# Substitutions in a minibinder against a bacterial WYL domain-containing protein

Target sequence: MLPNTIQLISQAIKEKRCIAVRYHDQRQIRVVEPHAVYTDERGELVMDGYQTRGHSASGRPPPFWRPFRMSKITAVSVLKETFQPRVAEGFSANRLKYRSGLVAIVQDSQPAFAYVYPAQTTEIGPHLPDGLRR

Starting binder sequence: QFNLKFNSSLSGKAKDALVYAFLQMAGELEKLKKEGGKKLTKKEAEKLYDETMKEVKELVKEDVDFDTVLRELKKQPKLKKLFKEVVEDN

Co-folded model of the target and the binder:
Amino acid sequence: MLPNTIQLISQAIKEKRCIAVRYHDQRQIRVVEPHAVYTDERGELVMDGYQTRGHSASGRPPPFWRPFRMSKITAVSVLKETFQPRVAEGFSANRLKYRSGLVAIVQDSQPAFAYVYPAQTTEIGPHLPDGLRR
Amino acid sequence: QFNLKFNSSLSGKAKDALVYAFLQMAGELEKLKKEGGKKLTKKEAEKLYDETMKEVKELVKEDVDFDTVLRELKKQPKLKKLFKEVVEDN
Repeated sequence: MLPNTIQLISQAIKEKRCIAVRYHDQRQIRVVEPHAVYTDERGELVMDGYQTRGHSASGRPPPFWRPFRMSKITAVSVLKETFQPRVAEGFSANRLKYRSGLVAIVQDSQPAFAYVYPAQTTEIGPHLPDGLRR
Repeated sequence: QFNLKFNSSLSGKAKDALVYAFLQMAGELEKLKKEGGKKLTKKEAEKLYDETMKEVKELVKEDVDFDTVLRELKKQPKLKKLFKEVVEDN
């Protein structure tokens, strides 16, 4: 798992921002709306994401839900593109899988939180905005 | 684990397009580095930029200044380093 993957995806969830991910060794980038990060029953980190663009190994055209194993994410970046929680498409914060080992989940009552890129440099790293302080 | 460096301000859509192009190009170059073997010619390396931008245009599907995105992509220090490792010095 890349350094800071948990921090970057949690930030994107809080700010309701899309992410660009490379998954396994596949070349094509996926665009995903990250809705939750949690540990499964084996203690492995999973991201429930709504993939809106990009290739899938099964050939299924986006959009679709996918549980992403975070250990298999080989590149991640937070995008400027934002999203609203996909409730009509089946997202519910009340699912039992989110009650144990929850790391982050989208909040319907919060406005999108903008991630600020430096004017001349964008760093993908450990920096978190003030979102975790509340 | 990629550090993206932008030397100029870009619109939000252009920044996202640059992120797509960078991740896709870096992923391809890292794969070539790990496999070893024959290095790319300079012509093949330039073709890789062109192929990447074609795929990014399909992925973004929005009116973005792709010429500026390509110029910024070529400035990325991580890509320059990766290219030195996989492209022939001629």

The target is a bacterial WYL domain-containing protein, possibly a single domain of it, and the binder has 90 residues. All structures and binding outcomes described here are computed predictions rather than measurements.

The site combines a hydrophobic patch (target A20, I29, V31 and L79) with charged neighbours. On the binder's first helix, V19, Y20, L23 and Q24 cover the patch, Y20 hydrogen-bonds to target R53, and D16 meets the target loop from L79 to E81. On the second helix, E55 forms a salt bridge with target R27, and L59 lies against target R53.

Each candidate is built from the incumbent, the best design so far, and compared with it. All substitutions are in the binder.

## Q1F and G27Q

Versus the incumbent, Q1F with G27Q is predicted to bind far worse and is dropped. Loop residue Q1 has no stable target contact, and G27 in the first helix only grazes target R22. The candidate cannot be placed reliably on the target. Glutamine may crowd a space that glycine leaves open, but neither substitution is tested alone.

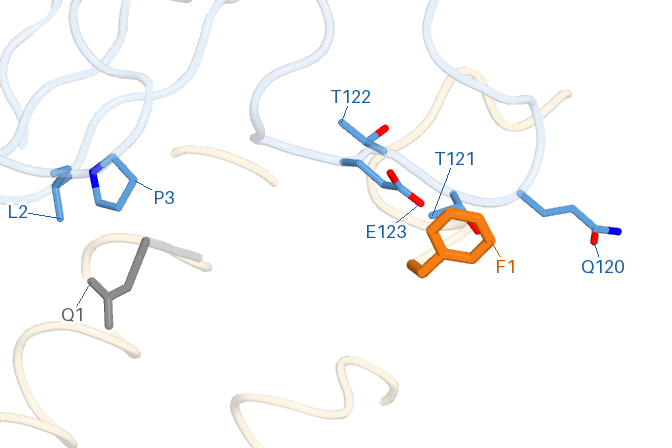
Q1F overlaid on the earlier pose near target L2, P3 and Q120 to E123, with the old side chain gray, the new one orange and target residues blue. Here and below, any dashes link polar atoms that lie close in one sampled model; the description keeps to bonds found in a majority of the models.

## D16I

D16I likely makes a far poorer binder, according to the prediction, and is rejected. D16 rests against target L79 and K80 and hydrogen-bonds to the backbone of K80 and E81, despite the nearby negative charge of E81. No dependable binding mode emerges with isoleucine. Its side chain cannot accept hydrogen bonds, which suggests that these bonds anchor the helix.

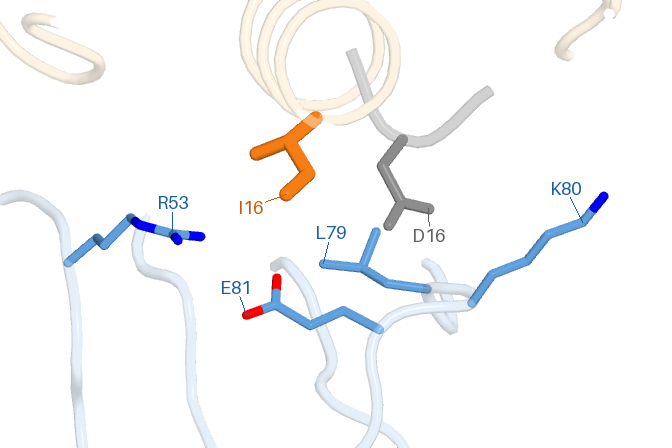
D16I with target R53, L79, K80 and E81.

## F6Q and L23F

In mutant F6Q/L23F, predicted target binding is roughly preserved, and the incumbent stays. L23 contacts target A20 and I29; phenylalanine also reaches A75, V76, S77, T122 and I124. The binder shifts, bringing its Y20 against target I29 and its E28 against target R27, while loop position 6 loses faint contact with target T121 and T122. The contacts do not explain why the wider footprint brings no gain.

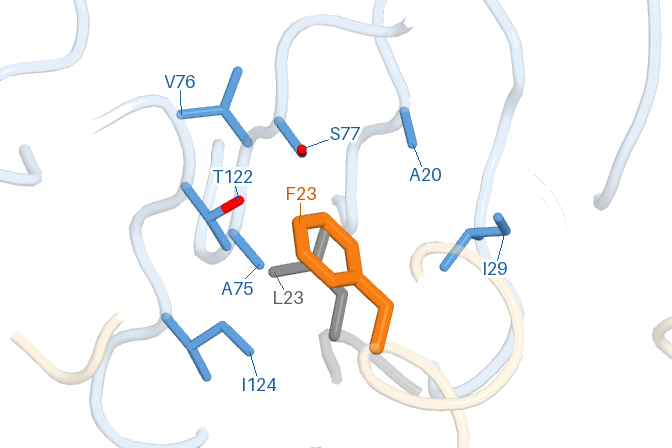
L23F with target A20, I29, A75 to S77, T122 and I124.

## N7T and S9V

Compared with the incumbent, N7T with S9V is expected to bind worse and is not kept. Neither loop residue contacts the target steadily beforehand, yet the candidate's placement becomes uncertain. Lost contacts at these positions cannot account for the decline.

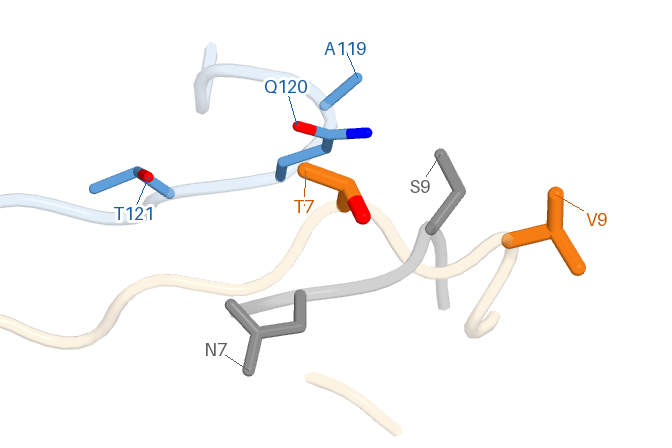
N7T and S9V overlaid on the earlier pose, with target A119, Q120 and T121.

## S9V

S9V alone gives what is modelled as a poorer binder, so S9 remains. The serine has no persistent target contact, but valine is enough to leave the complex unresolved without N7T. A branched, hydrophobic side chain may disfavor the loop shape leading into the first helix.

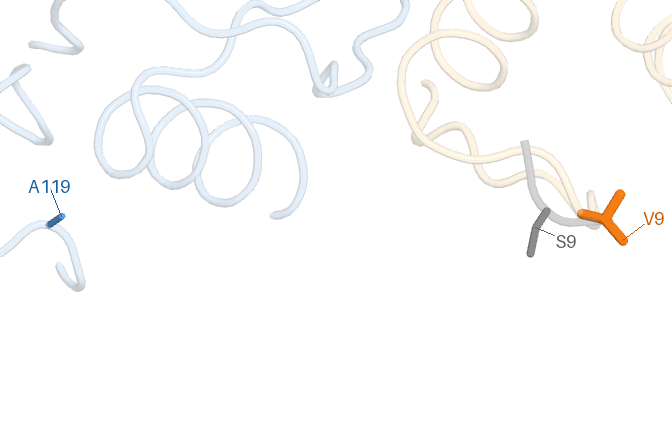
S9V with target A119.

## L4S and G27Q

Mutant L4S/G27Q shows greatly diminished predicted binding and is discarded. Loop residue L4 brushes target S77 and G27 brushes target R22, whereas the candidate has no trustworthy bound position. Both candidates carrying G27Q fare badly, which is consistent with crowding near target R22, although each includes another substitution.

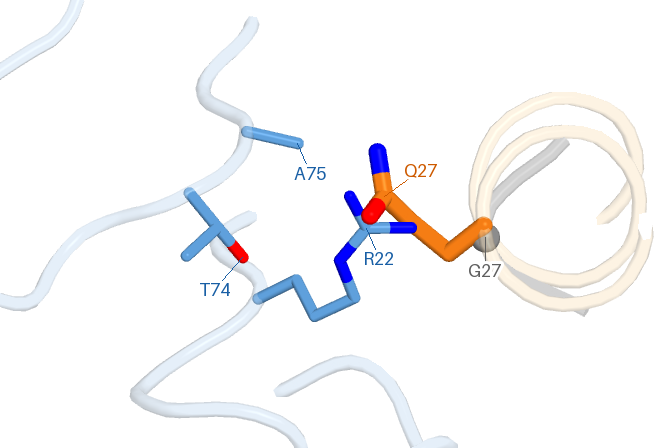
G27Q overlaid on the earlier pose, with target R22, T74 and A75.

## V19T and F22Y

Versus the incumbent, V19T with F22Y is predicted to bind better, and both are carried forward. In the first helix, position 19 touches target L79 as either valine or threonine, and position 22 has no steady target partner before or after. Both substitutions introduce a hydroxyl, and the binder shifts. The added polarity may suit partly exposed positions, but the contacts neither explain the gain nor assign it to one substitution.

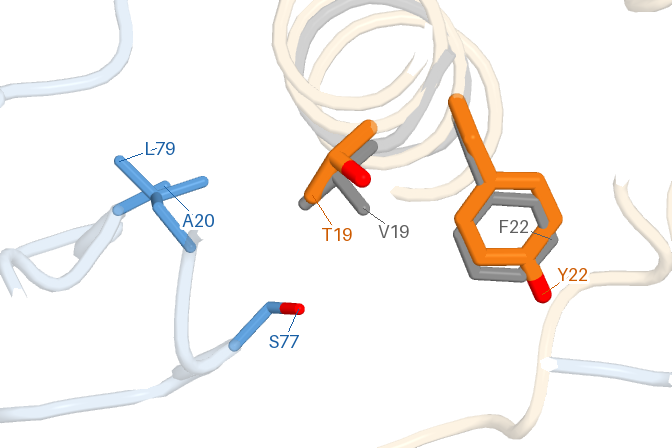
V19T and F22Y with target A20, S77 and L79.

## G12W and T19I

With G12W and T19I, computed binding is about on par with the incumbent, and neither is adopted. G12, in the first helix, only skims target K80, while tryptophan lies against K80 and E81. Isoleucine keeps the contact of T19 with target L79. That contact thus accommodates valine, threonine and isoleucine, all beta-branched.

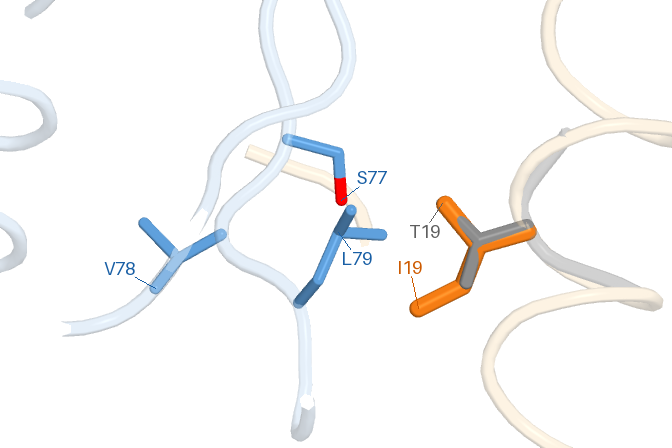
T19I with target S77, V78 and L79.

## S8P and E28K

In mutant S8P/E28K, predicted binding is sharply diminished, and the incumbent stands. Binder E28 lies against target R27 and forms a salt bridge with it, while loop residue S8 has no lasting contact. The candidate finds no convincing placement. Lysine plausibly repels the arginine, though proline could also distort the loop.

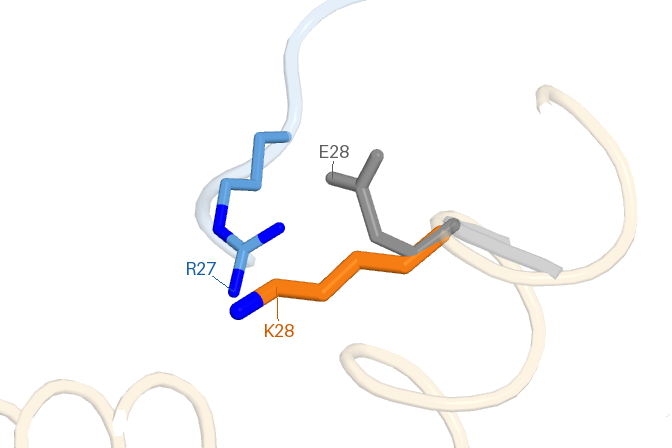
E28K overlaid on the earlier pose, with target R27.

## E55K and L59A

Relative to the incumbent, E55K with L59A is predicted to bind far worse and is rejected. E55 pairs with target R27, and L59 contacts target V31 and R53, with a backbone hydrogen bond to R53. The candidate's bound arrangement is uncertain. Positive charge facing target R27, the loss of leucine's bulk, or both may unseat the second helix.

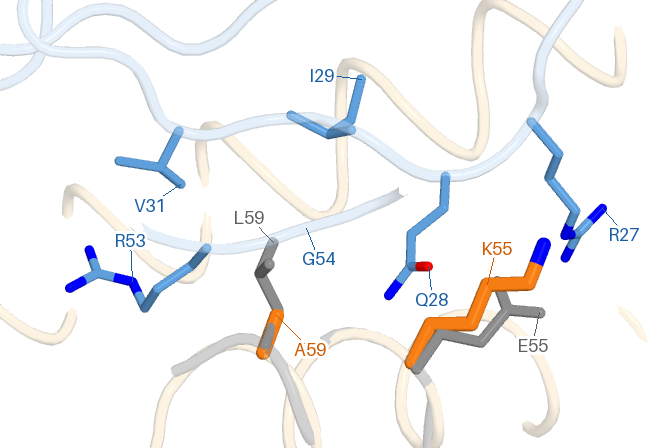
L59A and E55K overlaid on the earlier pose, with target R27, I29, V31 and R53.

## Y20F and L23R

Y20F and L23R together are expected to make a much poorer binder, and both are dropped. Y20 covers target A20, V31 and L79 and hydrogen-bonds to R53. L23 meets target A20 and I29 and makes a backbone hydrogen bond to R22. No reliable complex is obtained for the candidate. Placing arginine's charge on the hydrophobic patch is a plausible cause, but its effect is not separated from that of removing the tyrosine hydroxyl.

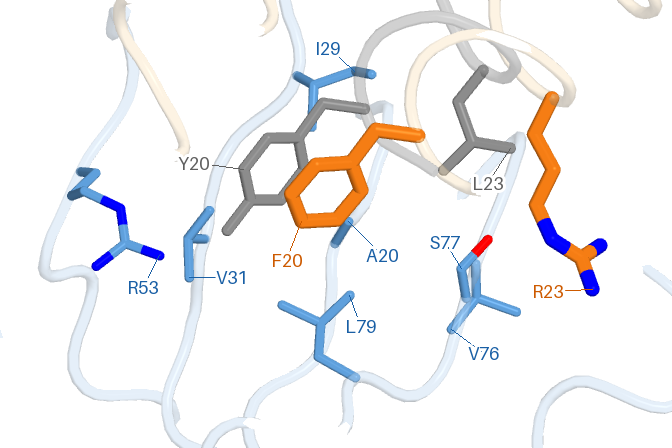
Y20F and L23R with target A20, I29, V31, R53 and L79.

## K5P and L23F

Mutant K5P/L23F has strongly diminished computed binding and is set aside. Loop residue K5 makes no stable contact, L23 sits on target A20 and I29, and the candidate cannot be positioned with confidence. Because L23F is tolerated alongside F6Q, suspicion falls on proline restricting the loop. However, the incumbent has since changed, and phenylalanine may fit it less well.

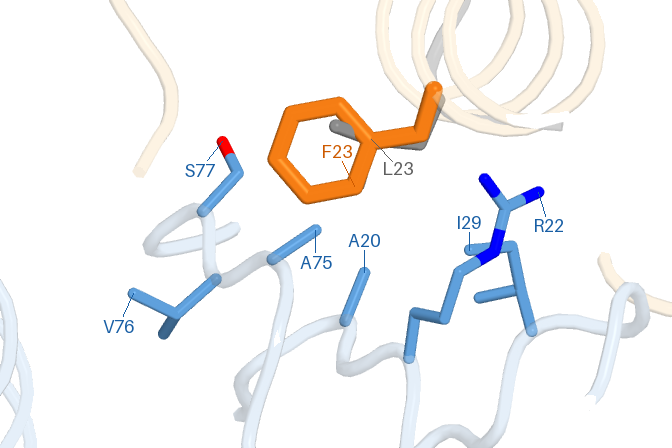
L23F with target A20, R22, I29 and A75 to S77.

## L23V and L59M

Versus the incumbent, L23V with L59M is modelled to bind worse, so both leucines stay. In a shifted pose, V23 keeps target I29 and gains A75 and S77, but loses A20 and the backbone hydrogen bond to R22. M59 trades target V31 for I29 and still touches R53, without the backbone hydrogen bond. These losses may outweigh a new salt bridge between binder E28 and target R22.

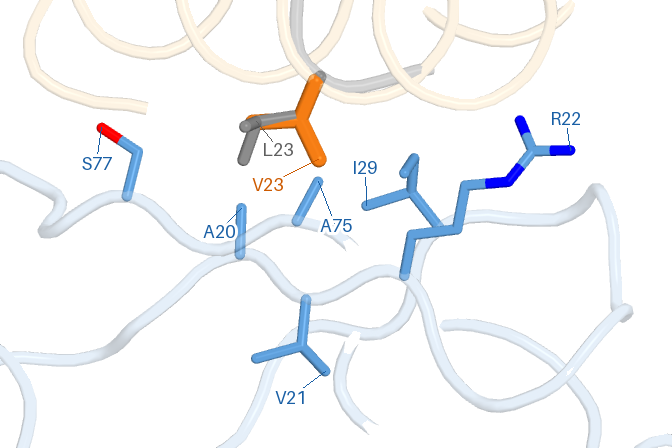
L23V, with the old binder overlaid on the new pose, near target A20, R22, I29, A75 and S77.

## Q1S and L23M

Q1S and L23M yield a far better predicted binder, which becomes the incumbent. M23 retains target A20, I29 and the backbone hydrogen bond to R22, and adds V21 and V76 as well as A75. Position 1 gives up a marginal contact with target V76. As the binder shifts, its Y20 reaches target I29 and its E51 forms a salt bridge with target R27. Flexible, unbranched methionine probably fits well across these strands, although a contribution from Q1S cannot be excluded.

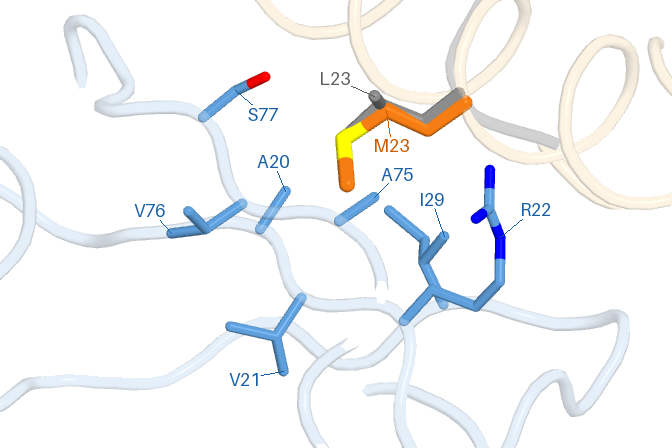
L23M with target A20 to R22, I29 and A75 to S77.

## K15M and Y20E

In mutant K15M/Y20E, predicted binding is greatly diminished, and neither substitution is kept. First-helix position 15 loses its contact with target K80, and the binder adopts a different pose. Whereas Y20 engages target A20, I29, V31, L79 and R53, E20 contacts and hydrogen-bonds to target Y23 and H24 and forms salt bridges with R66 and R69. The relocation suggests that a carboxylate is unsuited to the hydrophobic patch, though K15M may contribute.

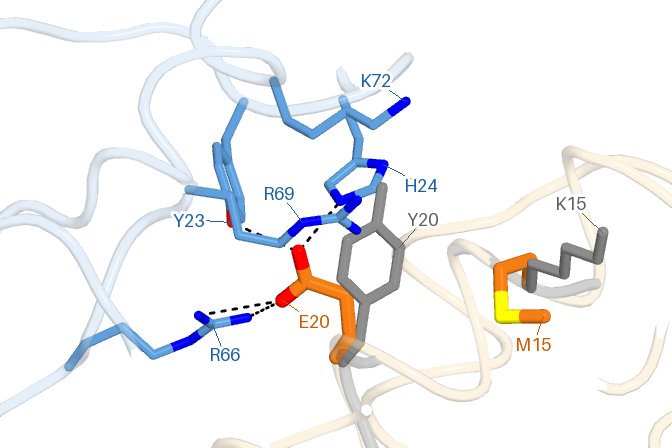
Y20E and K15M, with the old binder overlaid on the new pose, near target Y23, H24, R66 and R69.

## Y20M

Against the incumbent, Y20M is predicted to bind better and is carried forward. Methionine keeps only target I29, giving up A20, V31, L79 and the hydrogen bond to R53. The binder shifts, and its E55 loses close packing with target R27 while retaining the salt bridge. The contacts do not explain the gain; a slimmer nonpolar side chain may let the helix seat more comfortably.

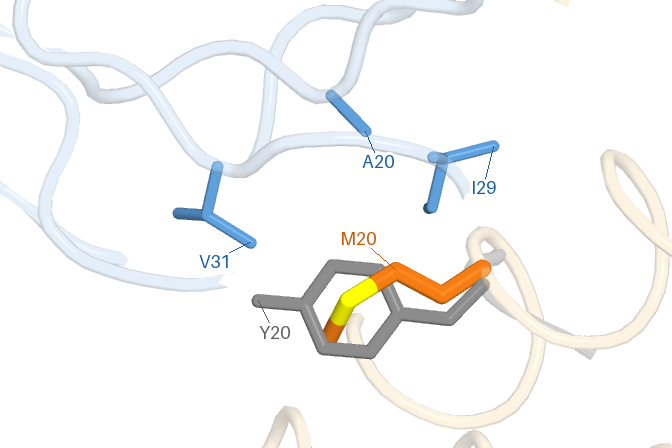
Y20M, with the old binder overlaid on the new pose, near target A20, I29 and V31.

## G12L

G12L leaves expected binding on par with the incumbent, and glycine stays. Leucine turns a glancing contact with target K80 into a fuller one. As with the earlier tryptophan, extra bulk beside this flexible lysine appears to add little.

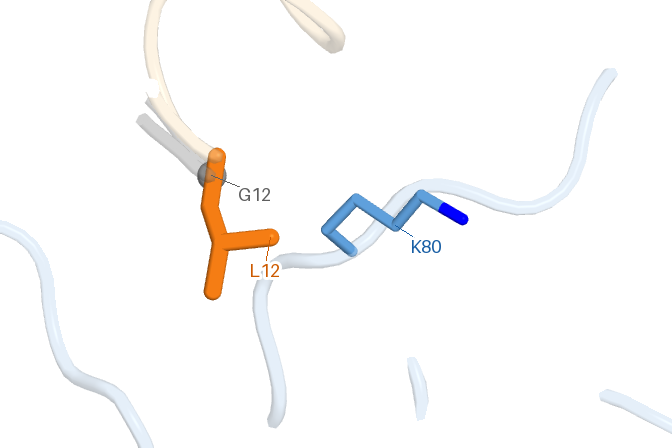
G12L with target K80.

## F2S and E51W

In mutant F2S/E51W, predicted binding is about preserved, and the incumbent is retained. Serine loses the contacts of loop residue F2 with target S77, A119 and T121. Second-helix E51 by now only grazes target R27, and tryptophan finds no steady partner. The binder shifts, separating its M20 from target I29 and breaking the salt bridge from its E55 to target R27. These contacts may be dispensable, or their loss may be offset in ways that are not apparent.

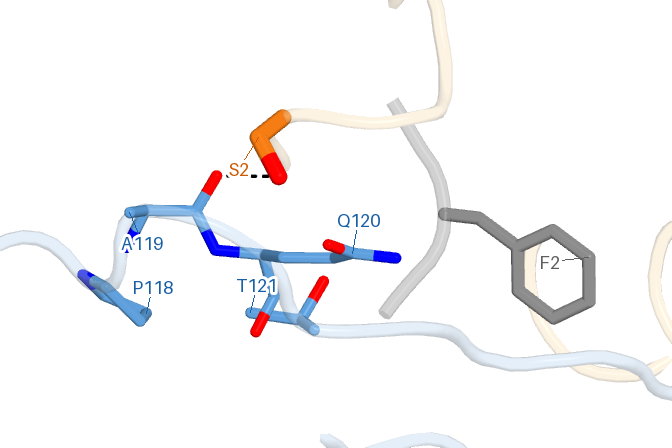
F2S, with the old binder overlaid on the new pose, near target P118 to T121.

## The final design and what the target favors

The best design overall is the Y20M candidate: SFNLKFNSSLSGKAKDALTMAYMQMAGELEKLKKEGGKKLTKKEAEKLYDETMKEVKELVKEDVDFDTVLRELKKQPKLKKLFKEVVEDN

It carries Q1S, V19T, Y20M, F22Y and L23M. It is predicted to bind far better than the starting design, and its interface is modelled with confidence.

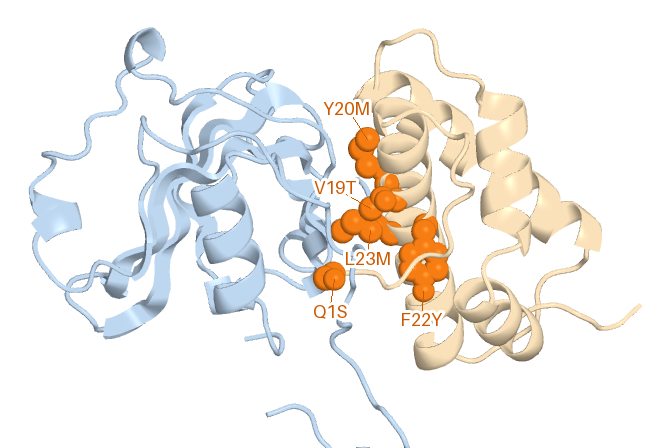
The final complex, with the target pale blue, the binder pale orange and side chains that differ from the start as orange spheres.

The predictions favor a helix that lays flexible, nonpolar side chains on the target strands and the adjoining I29. Methionine is preferred at binder position 20, where it is tested alone, and probably at 23, where it spans target A20, V21, I29, A75 and V76. Candidates with a charge at either position fare far worse, and those with valine or phenylalanine at 23 bring no gain.

Around this core, the predictions favor aspartate at binder position 16 to hydrogen-bond to the backbone of target K80 and E81, and a beta-branched residue such as threonine at 19 against target L79. Binder Q24, never varied, hydrogen-bonds to the backbone of target I29. Leucine at 59 beside target R53 and glutamates at 28 and 55 facing target R27 appear worth keeping, although the evidence comes from paired substitutions and argues more for avoiding lysine than for requiring each salt bridge.

Added bulk at binder position 12 offers no predicted benefit. The predictions disfavor isoleucine at 16 and valine at 9 and, less certainly, glutamine at 27 and proline in the N-terminal loop.